Biochemist: A serine at the end of a target helix has leucine and arginine side chains from the binder gathered around it. It belongs to an ASCH domain-containing protein from Staphylococcus auricularis, and the binder is a 69-residue minibinder.

The target sequence is MELQQLIGPTDSVILLSLQEPYFNKILSGEKHYEYRKRFKKHSTKALIYISKTQKQVVGMIQFGQPVIDRVDEIAAIAERDQPGHYDAIKSYLGEAKQGYAIPVEAVYLFELVTLAELKRQDPSFSVPQSYRGIQPSDPIWELVRHLEVKQRVISDDC

The starting binder is QRNAADDLFNIIYFLLQILRRLRKNGLLSPEVARILQRIIDALSAQLNRAQQQQDGDDDDHDDDDDAQF

The two are predicted to dock like this:
Amino acid sequence: MELQQLIGPTDSVILLSLQEPYFNKILSGEKHYEYRKRFKKHSTKALIYISKTQKQVVGMIQFGQPVIDRVDEIAAIAERDQPGHYDAIKSYLGEAKQGYAIPVEAVYLFELVTLAELKRQDPSFSVPQSYRGIQPSDPIWELVRHLEVKQRVISDDC
Amino acid sequence: QRNAADDLFNIIYFLLQILRRLRKNGLLSPEVARILQRIIDALSAQLNRAQQQQDGDDDDHDDDDDAQF
């Protein structure tokens, strides 16, 4: 099964930077939400670039409809999901008027694509600071659309 | 080194799925969780060393809006 078979014609596709420990918590079932100061306001399919350590694209997360609310409400979601994280999320969101709690609905792991391979496909490729949209005309799309899906994790608790 | 890196990633992923399954079934004690996490951390460090050989000039701004939770 190839990645492109998971992406429908109306899907919003993004490339998202995520550090390894937090991706691992999603896979281990400890973490069910991603938290961002700014994000898409609808569901997305996010290609995951593991920043800092692995420096490679490893999979795709199906994100559901974000919860967009005041910092206190987002921190409460985080506390319910990962006990002890209220203050950390509140501090991360800081003085922002709103935050995003983005539910993880599914994770797909596929063949790894290193940063070097991404840059070879697109010499102008840069790692997203947080995330960016991916269009069918993006040169890296030709690289990733044929990747073989190796495993699927369906969230009811992720 | 690429095949070795792929093998390490697959092993790490497999261990994460064991954690997930134990947690889902109420079988994950704090002691078992700690042991598995130590193994995962050690393998992750090994994977990171194998991949750092490609990183000479990379500008990776991973402390901005990234999820850290």
């Amino acid at each position: 099964m190839e990645l492109q078979q998971l992406i429908g014609p109306t899907d919003s596709v993004i490339l998202l930077s995520l550090q390894e420990p937090y991706f691992n918590k999603i896979l281990s079932g400890e973490k069910h939400y991603e938290y961002r100061k700014r994000f898409k306001k609808h569901s997305t399919k996010a290609l995951i670039y593991i920043s800092k350590t692995q420096k490679q694209v490893v999979g795709m997360i199906q994100f559901g409809q974000p919860v967009i609310d005041r910092v206190d409400e987002i921190a409460a979601i985080a506390e319910r999901d990962q006990p002890g994280h209220y203050d950390a999320i509140k501090s991360y969101l800081g003085e922002a008027k709103q935050g995003y709690a983005i539910p993880v609905e599914a994770v797909y792991l596929f063949e790894l694509v290193t940063l070097a391979e991404l840059k070879r496909q697109d010499p102008s490729f840069s790692v997203p600071q947080s995330y960016r949209g991916i269009q069918p005309s993006d040169p890296i799309w030709e690289l990733v659309r044929h990747l073989e899906v190796k495993q699927r994790v369906i969230s009811d608790d992720c | 080194q690429r095949n070795a890196a792929d093998d390490l990633f697959n092993i790490i992923y497999f261990l994460l799925q064991i954690l997930r399954r134990l947690r889902k079934n109420g079988l994950l004690s704090p002691e078992v969780a700690r042991i598995l996490q130590r193994i995962i951390d050690a393998l992750s460090a090994q994977l990171n060393r194998a991949q750092q050989q490609q990183d000479g000039d990379d500008d990776d701004h991973d402390d901005d809006d990234d999820a850290q939770f």

How do they fit together?

Structural biologist: All structures and effects here come from computation, with nothing measured by experiment. The binder's first helix lies across that serine, Ser28, and its neighbor Leu27. Its second helix meets target Glu20, Thr53 and Gln54, and an acidic tail follows. Each candidate is compared with the parent sequence, the best design so far.

Biochemist: Is the substitution R23H neutral for binding?

Structural biologist: No, it is predicted to be very detrimental. Binder Arg23 hydrogen-bonds to the target's Ser28 backbone and lies against Glu30. Histidine, shorter and mostly uncharged, may manage neither, and the candidate has no reliable placement.

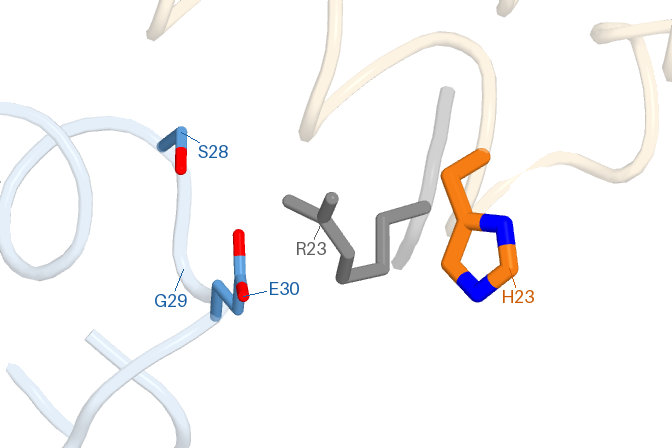
R23H overlaid on the parent pose near Ser28 and Glu30, with the old side chain gray, the new orange and target residues blue. The close-ups each come from a single predicted structure, whose polar contacts are dashed; the text counts only contacts that most of the models share.

Biochemist: Should L16V with D65I count as a downgrade?

Structural biologist: Yes, a large predicted downgrade. Leu16 rests on target Asn24 and Leu27, while Asp65 forms a salt bridge with target Lys37 and a backbone hydrogen bond to Tyr92. The binding mode becomes uncertain, and either substitution could be responsible.

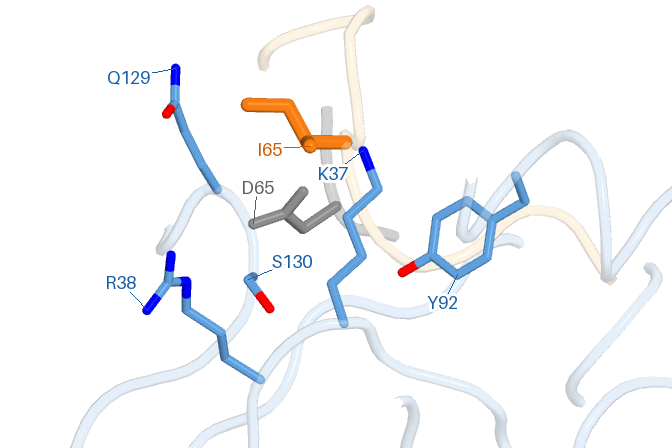
D65I near target Lys37 and Tyr92.

Biochemist: Which direction does binding move with D64G?

Structural biologist: It is predicted to stay flat. Asp64 only grazes target Tyr92 and glycine only grazes Gln129, so little seems at stake. The parent stays.

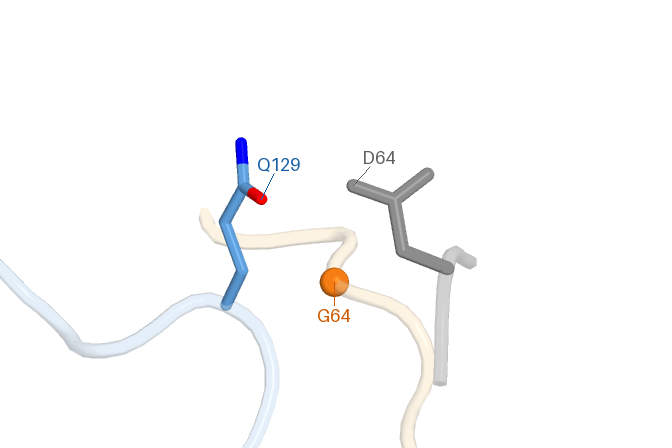
D64G near target Gln129.

Biochemist: Is L16F a neutral change?

Structural biologist: No, modelled binding suffers badly. No dependable pose remains, which suggests that an aromatic ring is too bulky for leucine's place against target Asn24 and Leu27.

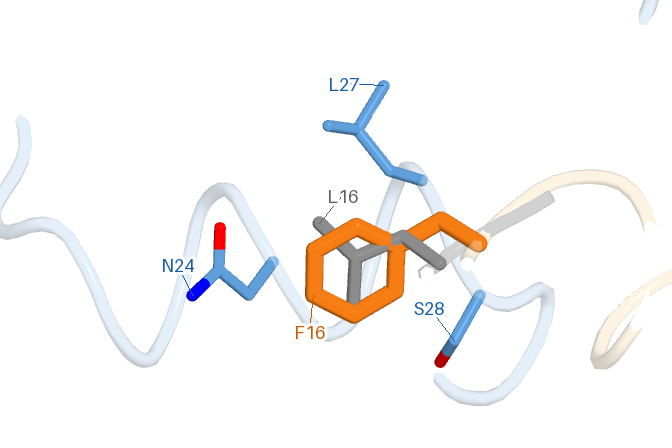
L16F near target Asn24, Leu27 and Ser28.

Biochemist: Is R23I a step down from the parent?

Structural biologist: Yes, a steep one in the prediction, again without a settled pose. Isoleucine's side chain cannot donate a hydrogen bond to target Ser28 or complement Glu30. Taken with histidine, that points to a need for arginine's reach and charge.

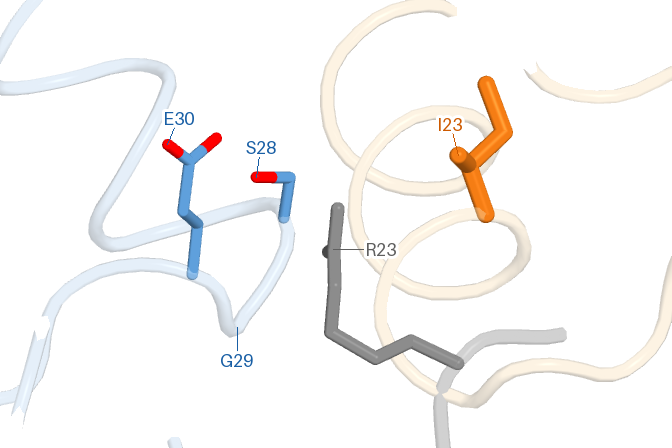
R23I overlaid on the parent pose near target Ser28, Gly29 and Glu30.

Biochemist: Where does R20I take binding?

Structural biologist: Sharply downward, as computed. Arg20 stretches over target Ser28, Gly29 and Val153 to hydrogen-bond with the Ile154 backbone. Isoleucine presumably cannot span that gap, and the docking becomes unreliable.

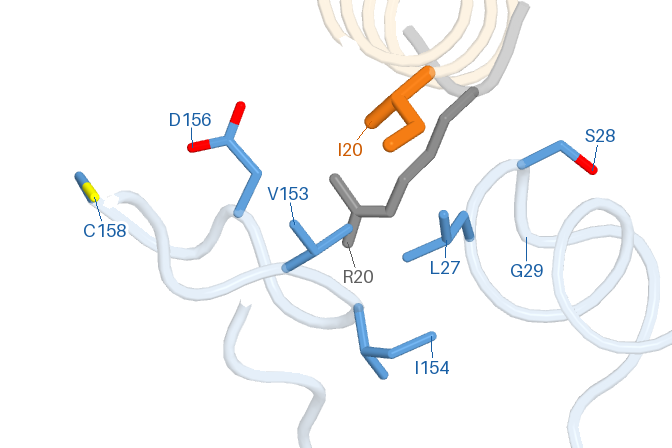
R20I near target Ser28, Gly29, Val153 and Ile154.

Biochemist: Is H61M neutral?

Structural biologist: Yes, it is expected to be. His61 hydrogen-bonds to the target's Val127 backbone, whereas methionine merely brushes Gln129. That bond appears dispensable, and the parent is kept.

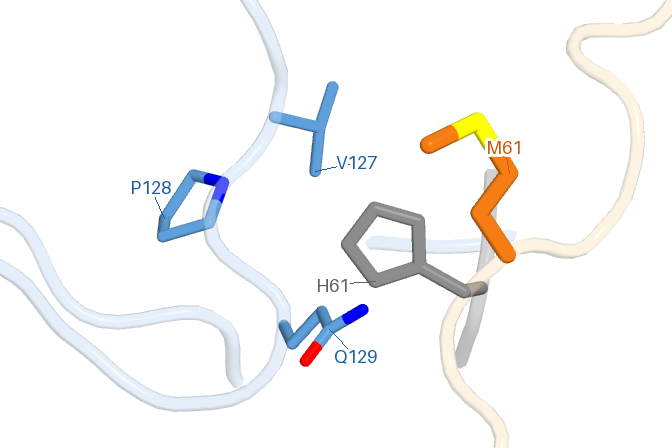
H61M near target Val127 and Gln129.

Biochemist: Would L16V with Q17R be a downgrade?

Structural biologist: Yes, a severe predicted one, with no trustworthy pose. Gln17 hardly meets target Leu27, Gln151 and Val153, while Leu16 is properly packed. Both pairs containing L16V fare badly, so valine may be too short, though it never appears alone.

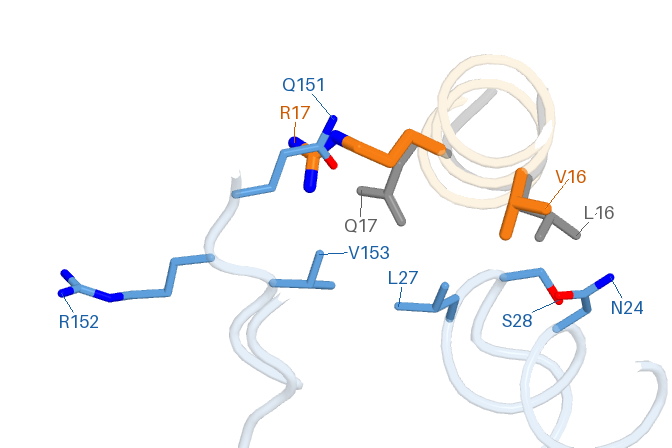
L16V and Q17R near target Asn24, Leu27, Gln151 and Val153.

Biochemist: Which way does D60S move binding?

Structural biologist: Nowhere, in the model, so the parent stands. Asp60 lies against target Ser51 and Lys55 and hydrogen-bonds to the Lys52 backbone; serine just skims Gln129. However, binder Asp57 and Asp59 gain hydrogen bonds to Lys55 and Tyr49, respectively, so neighboring aspartates may compensate.

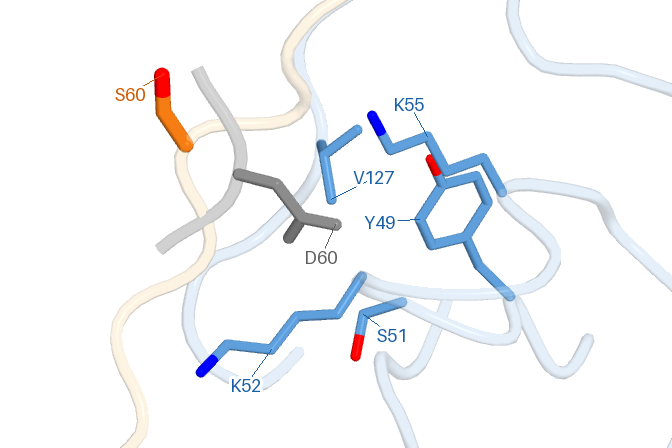
D60S near target Ser51, Lys52 and Lys55.

Biochemist: Are A4L and A5R together neutral?

Structural biologist: No, they are predicted to be beneficial, and this candidate becomes the parent. Neither alanine contacts the target steadily, nor does Leu4, and Arg5 only brushes target Thr114. Arg20 even loses its bond to target Ile154. The contacts don't explain the gain or assign it to either substitution.

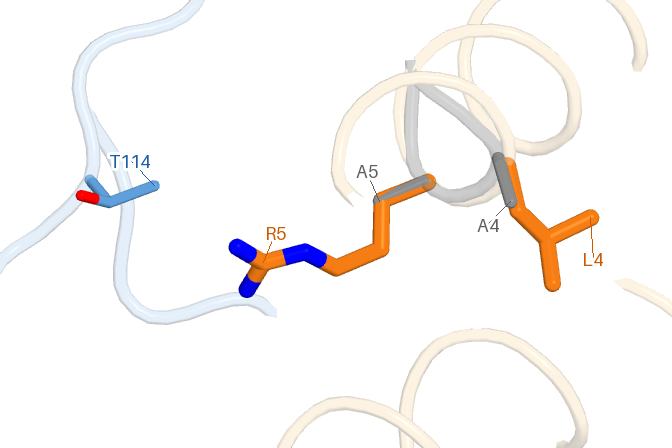
A4L and A5R near target Thr114.

Biochemist: Is R2M with D64E a downgrade?

Structural biologist: No, the predicted move is lateral, and neither is kept. Met2 gives up arginine's salt bridge with target Glu117, and Glu64 drops the hydrogen bond that Asp64 makes to target Ser51 in this parent. Meanwhile binder Tyr13 shifts from target Phe23 toward Gln151 and Val153. Neither lost bond looks essential.

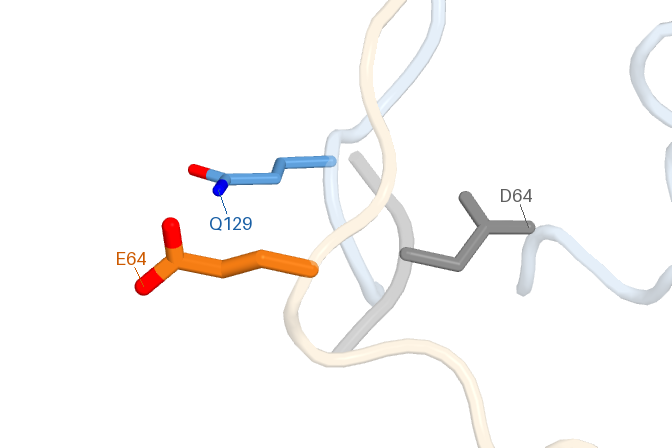
D64E near target Gln129, with the parent overlaid on the new pose.

Biochemist: What direction do L47R and D66A give?

Structural biologist: Computed binding stays level, leaving the parent in place. Arg47 keeps leucine's contact with target Gln54 and adds a salt bridge to Glu20, while Ala66 loosens aspartate's contact with target Arg36. They may cancel, or both may matter little.

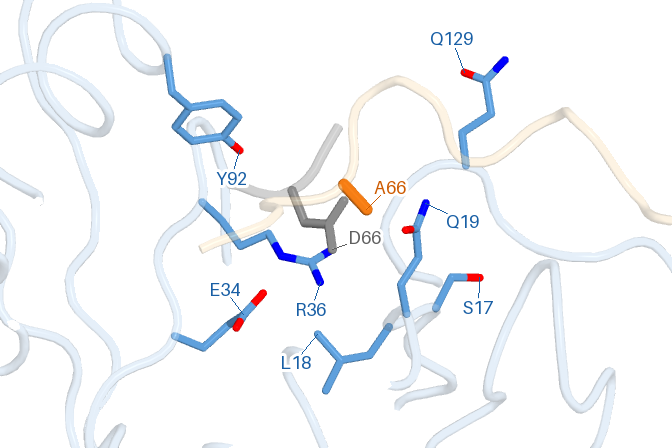
D66A near target Arg36 and Tyr92.

Biochemist: Is R23H with S44M neutral?

Structural biologist: No, it is predicted to be highly detrimental, and the binder's position becomes uncertain. Methionine cannot replace Ser44's hydrogen bond to target Glu20, but R23H is already very damaging alone, so S44M cannot be judged.

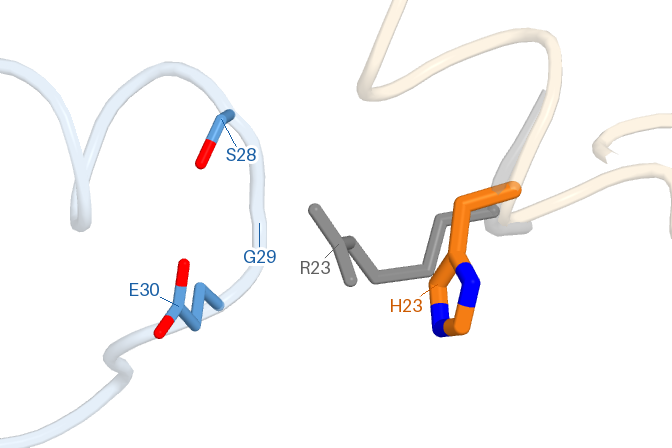
R23H overlaid on the parent pose near target Ser28 and Glu30.

Biochemist: Should L16I be considered a downgrade?

Structural biologist: No, it is essentially even in the prediction, and is not carried forward. Isoleucine still packs against target Asn24 and Leu27 and adds Ser28, while binder Tyr13 gains hydrogen bonds to Asn24 and Gln54 and Arg20 leaves Gly29. Set beside valine and phenylalanine, this suggests that position 16 needs an aliphatic side chain of leucine's size.

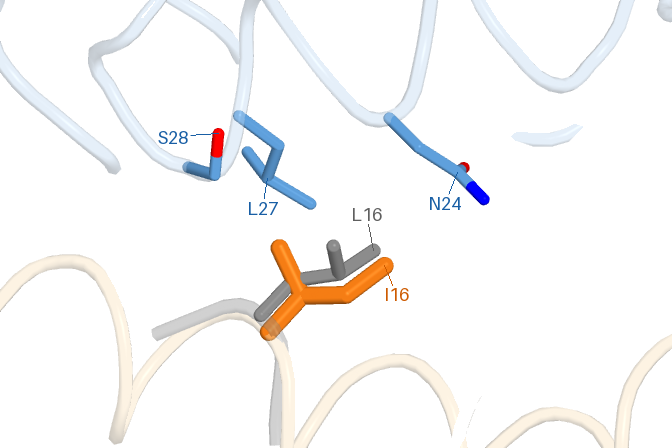
L16I near target Asn24, Leu27 and Ser28.

Biochemist: Which direction does binding go with A67W and F69L?

Structural biologist: Neither up nor down, as modelled, so the parent remains. Alanine makes little contact, whereas Trp67 spreads over target Ser17, Leu18, Arg36, Gln129 and Ser130. Leu69 keeps phenylalanine's contacts with target Lys31, His85, Ala88 and Ile89 but loses Tyr92. One may offset the other.

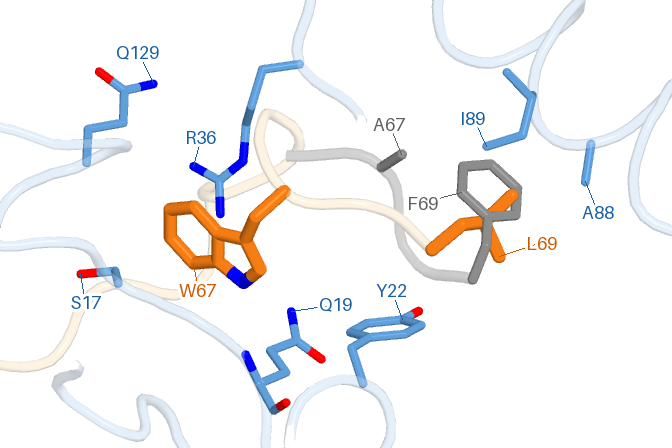
A67W and F69L near target Ser17, Arg36, Ala88 and Ile89.

Biochemist: Is Y13N a neutral change?

Structural biologist: No, it is predicted to help, and it joins the parent sequence. Asparagine retains tyrosine's contacts with target Leu27 and Leu109 but not Phe23, and binder Arg20 regains its hydrogen bond to the Ile154 backbone. Perhaps the smaller side chain lets the helix settle better.

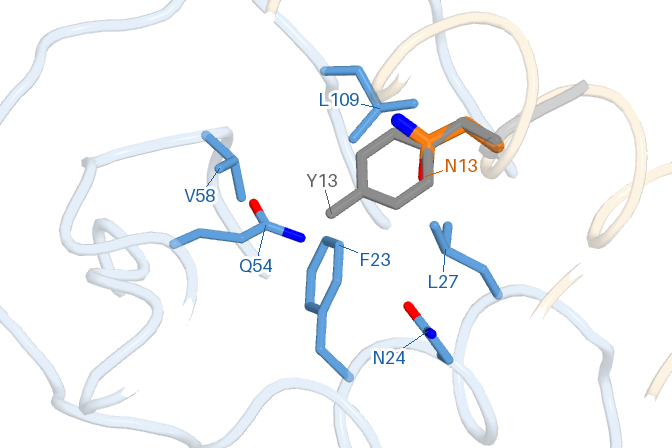
Y13N near target Phe23, Leu27 and Leu109.

Biochemist: Is N48E a downgrade?

Structural biologist: No, a predicted upgrade, and it is carried forward. Glutamate rests on target Thr53 just as asparagine does, so the benefit may be indirect. Binder Arg5 now hydrogen-bonds to the target's Gln54 backbone and packs against Thr114, and Asn13 bonds to Gln151. Binder Gln51 leaves target Gln54, and Asp66 no longer sits near the like charge of target Glu34.

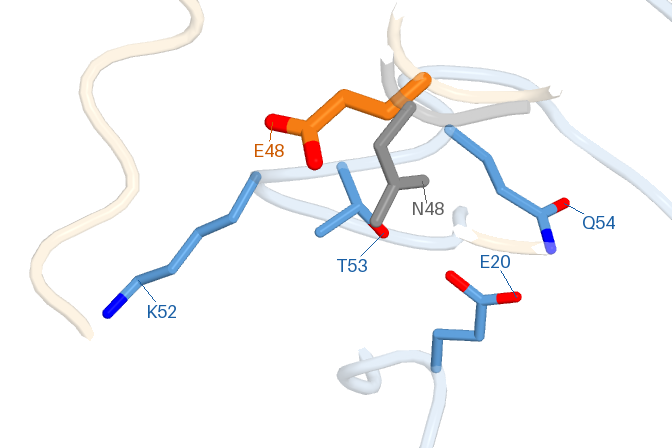
N48E near target Lys52, Thr53 and Gln54.

Biochemist: Where does binding go with R5Q and Q68S?

Structural biologist: Downward, by prediction, so both are dropped. Gln5 loses arginine's hydrogen bonds to target Gln54 and Gln56 and scarcely reaches Thr114. Ser68 still meets target Tyr22, but its neighbor Ala67 loses contact with Tyr35 and Tyr92. Losing arginine is a plausible cause, though the tail could contribute.

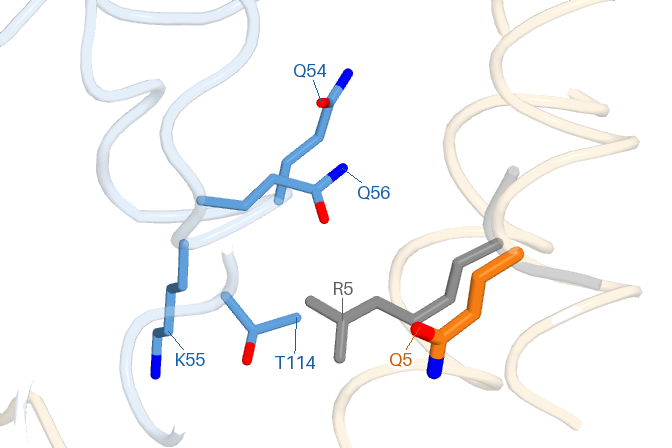
R5Q near target Gln54, Gln56 and Thr114.

Biochemist: Is Q17F with D64E neutral?

Structural biologist: Yes, predicted binding is about unchanged, and the parent stays. Phe17 turns glutamine's glancing contacts into packing against target Leu27, Leu109, Gln151 and Val153. Glu64 trades contact with target Gln129 for hydrogen bonds to Gln19 and Ser51. Binder Asn13 loses its bond to Gln151, which may offset these additions.

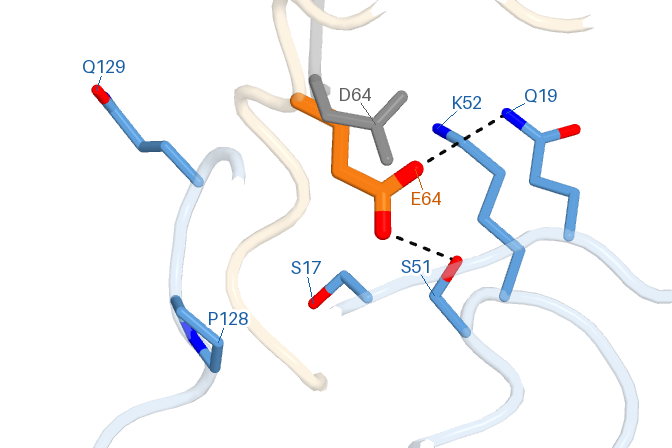
D64E near target Gln19, Ser51 and Gln129.

Biochemist: Which design is best overall?

Structural biologist: The one carrying A4L, A5R, Y13N and N48E. It has a confidently modelled interface and is predicted to bind far better than the start.

Its sequence is QRNLRDDLFNIINFLLQILRRLRKNGLLSPEVARILQRIIDALSAQLERAQQQQDGDDDDHDDDDDAQF

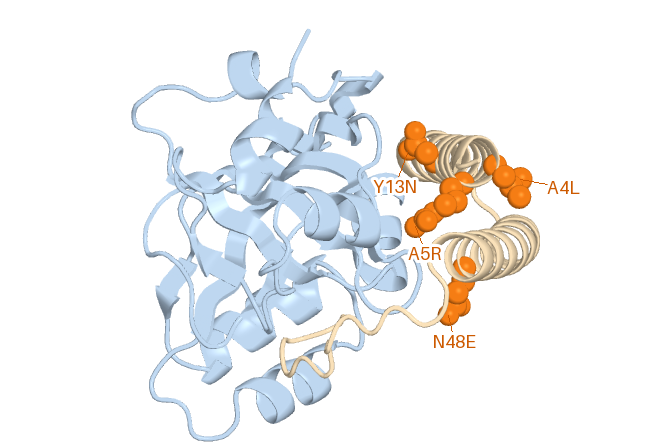
The final complex, with the target pale blue, the binder pale orange and side chains that differ from the start as orange spheres.

Biochemist: What does this target want from a binder?

Structural biologist: The predictions favor a first helix anchored around target Leu27 and Ser28. That means long hydrogen-bond-donating arginines at binder positions 20 and 23 to reach exposed backbone carbonyls, and leucine or isoleucine at 16. They also favor asparagine over tyrosine at 13, glutamate at 48 and, less certainly, arginine at 5, which comes paired with Leu4. Binder Phe9 packs against target Val58, Leu109 and Leu112, though no substitution tests it.

They argue against shortening Arg20 or Arg23, and against phenylalanine or probably valine at 16. The tail is mostly tolerant, and extra contacts there bring no evident predicted gain.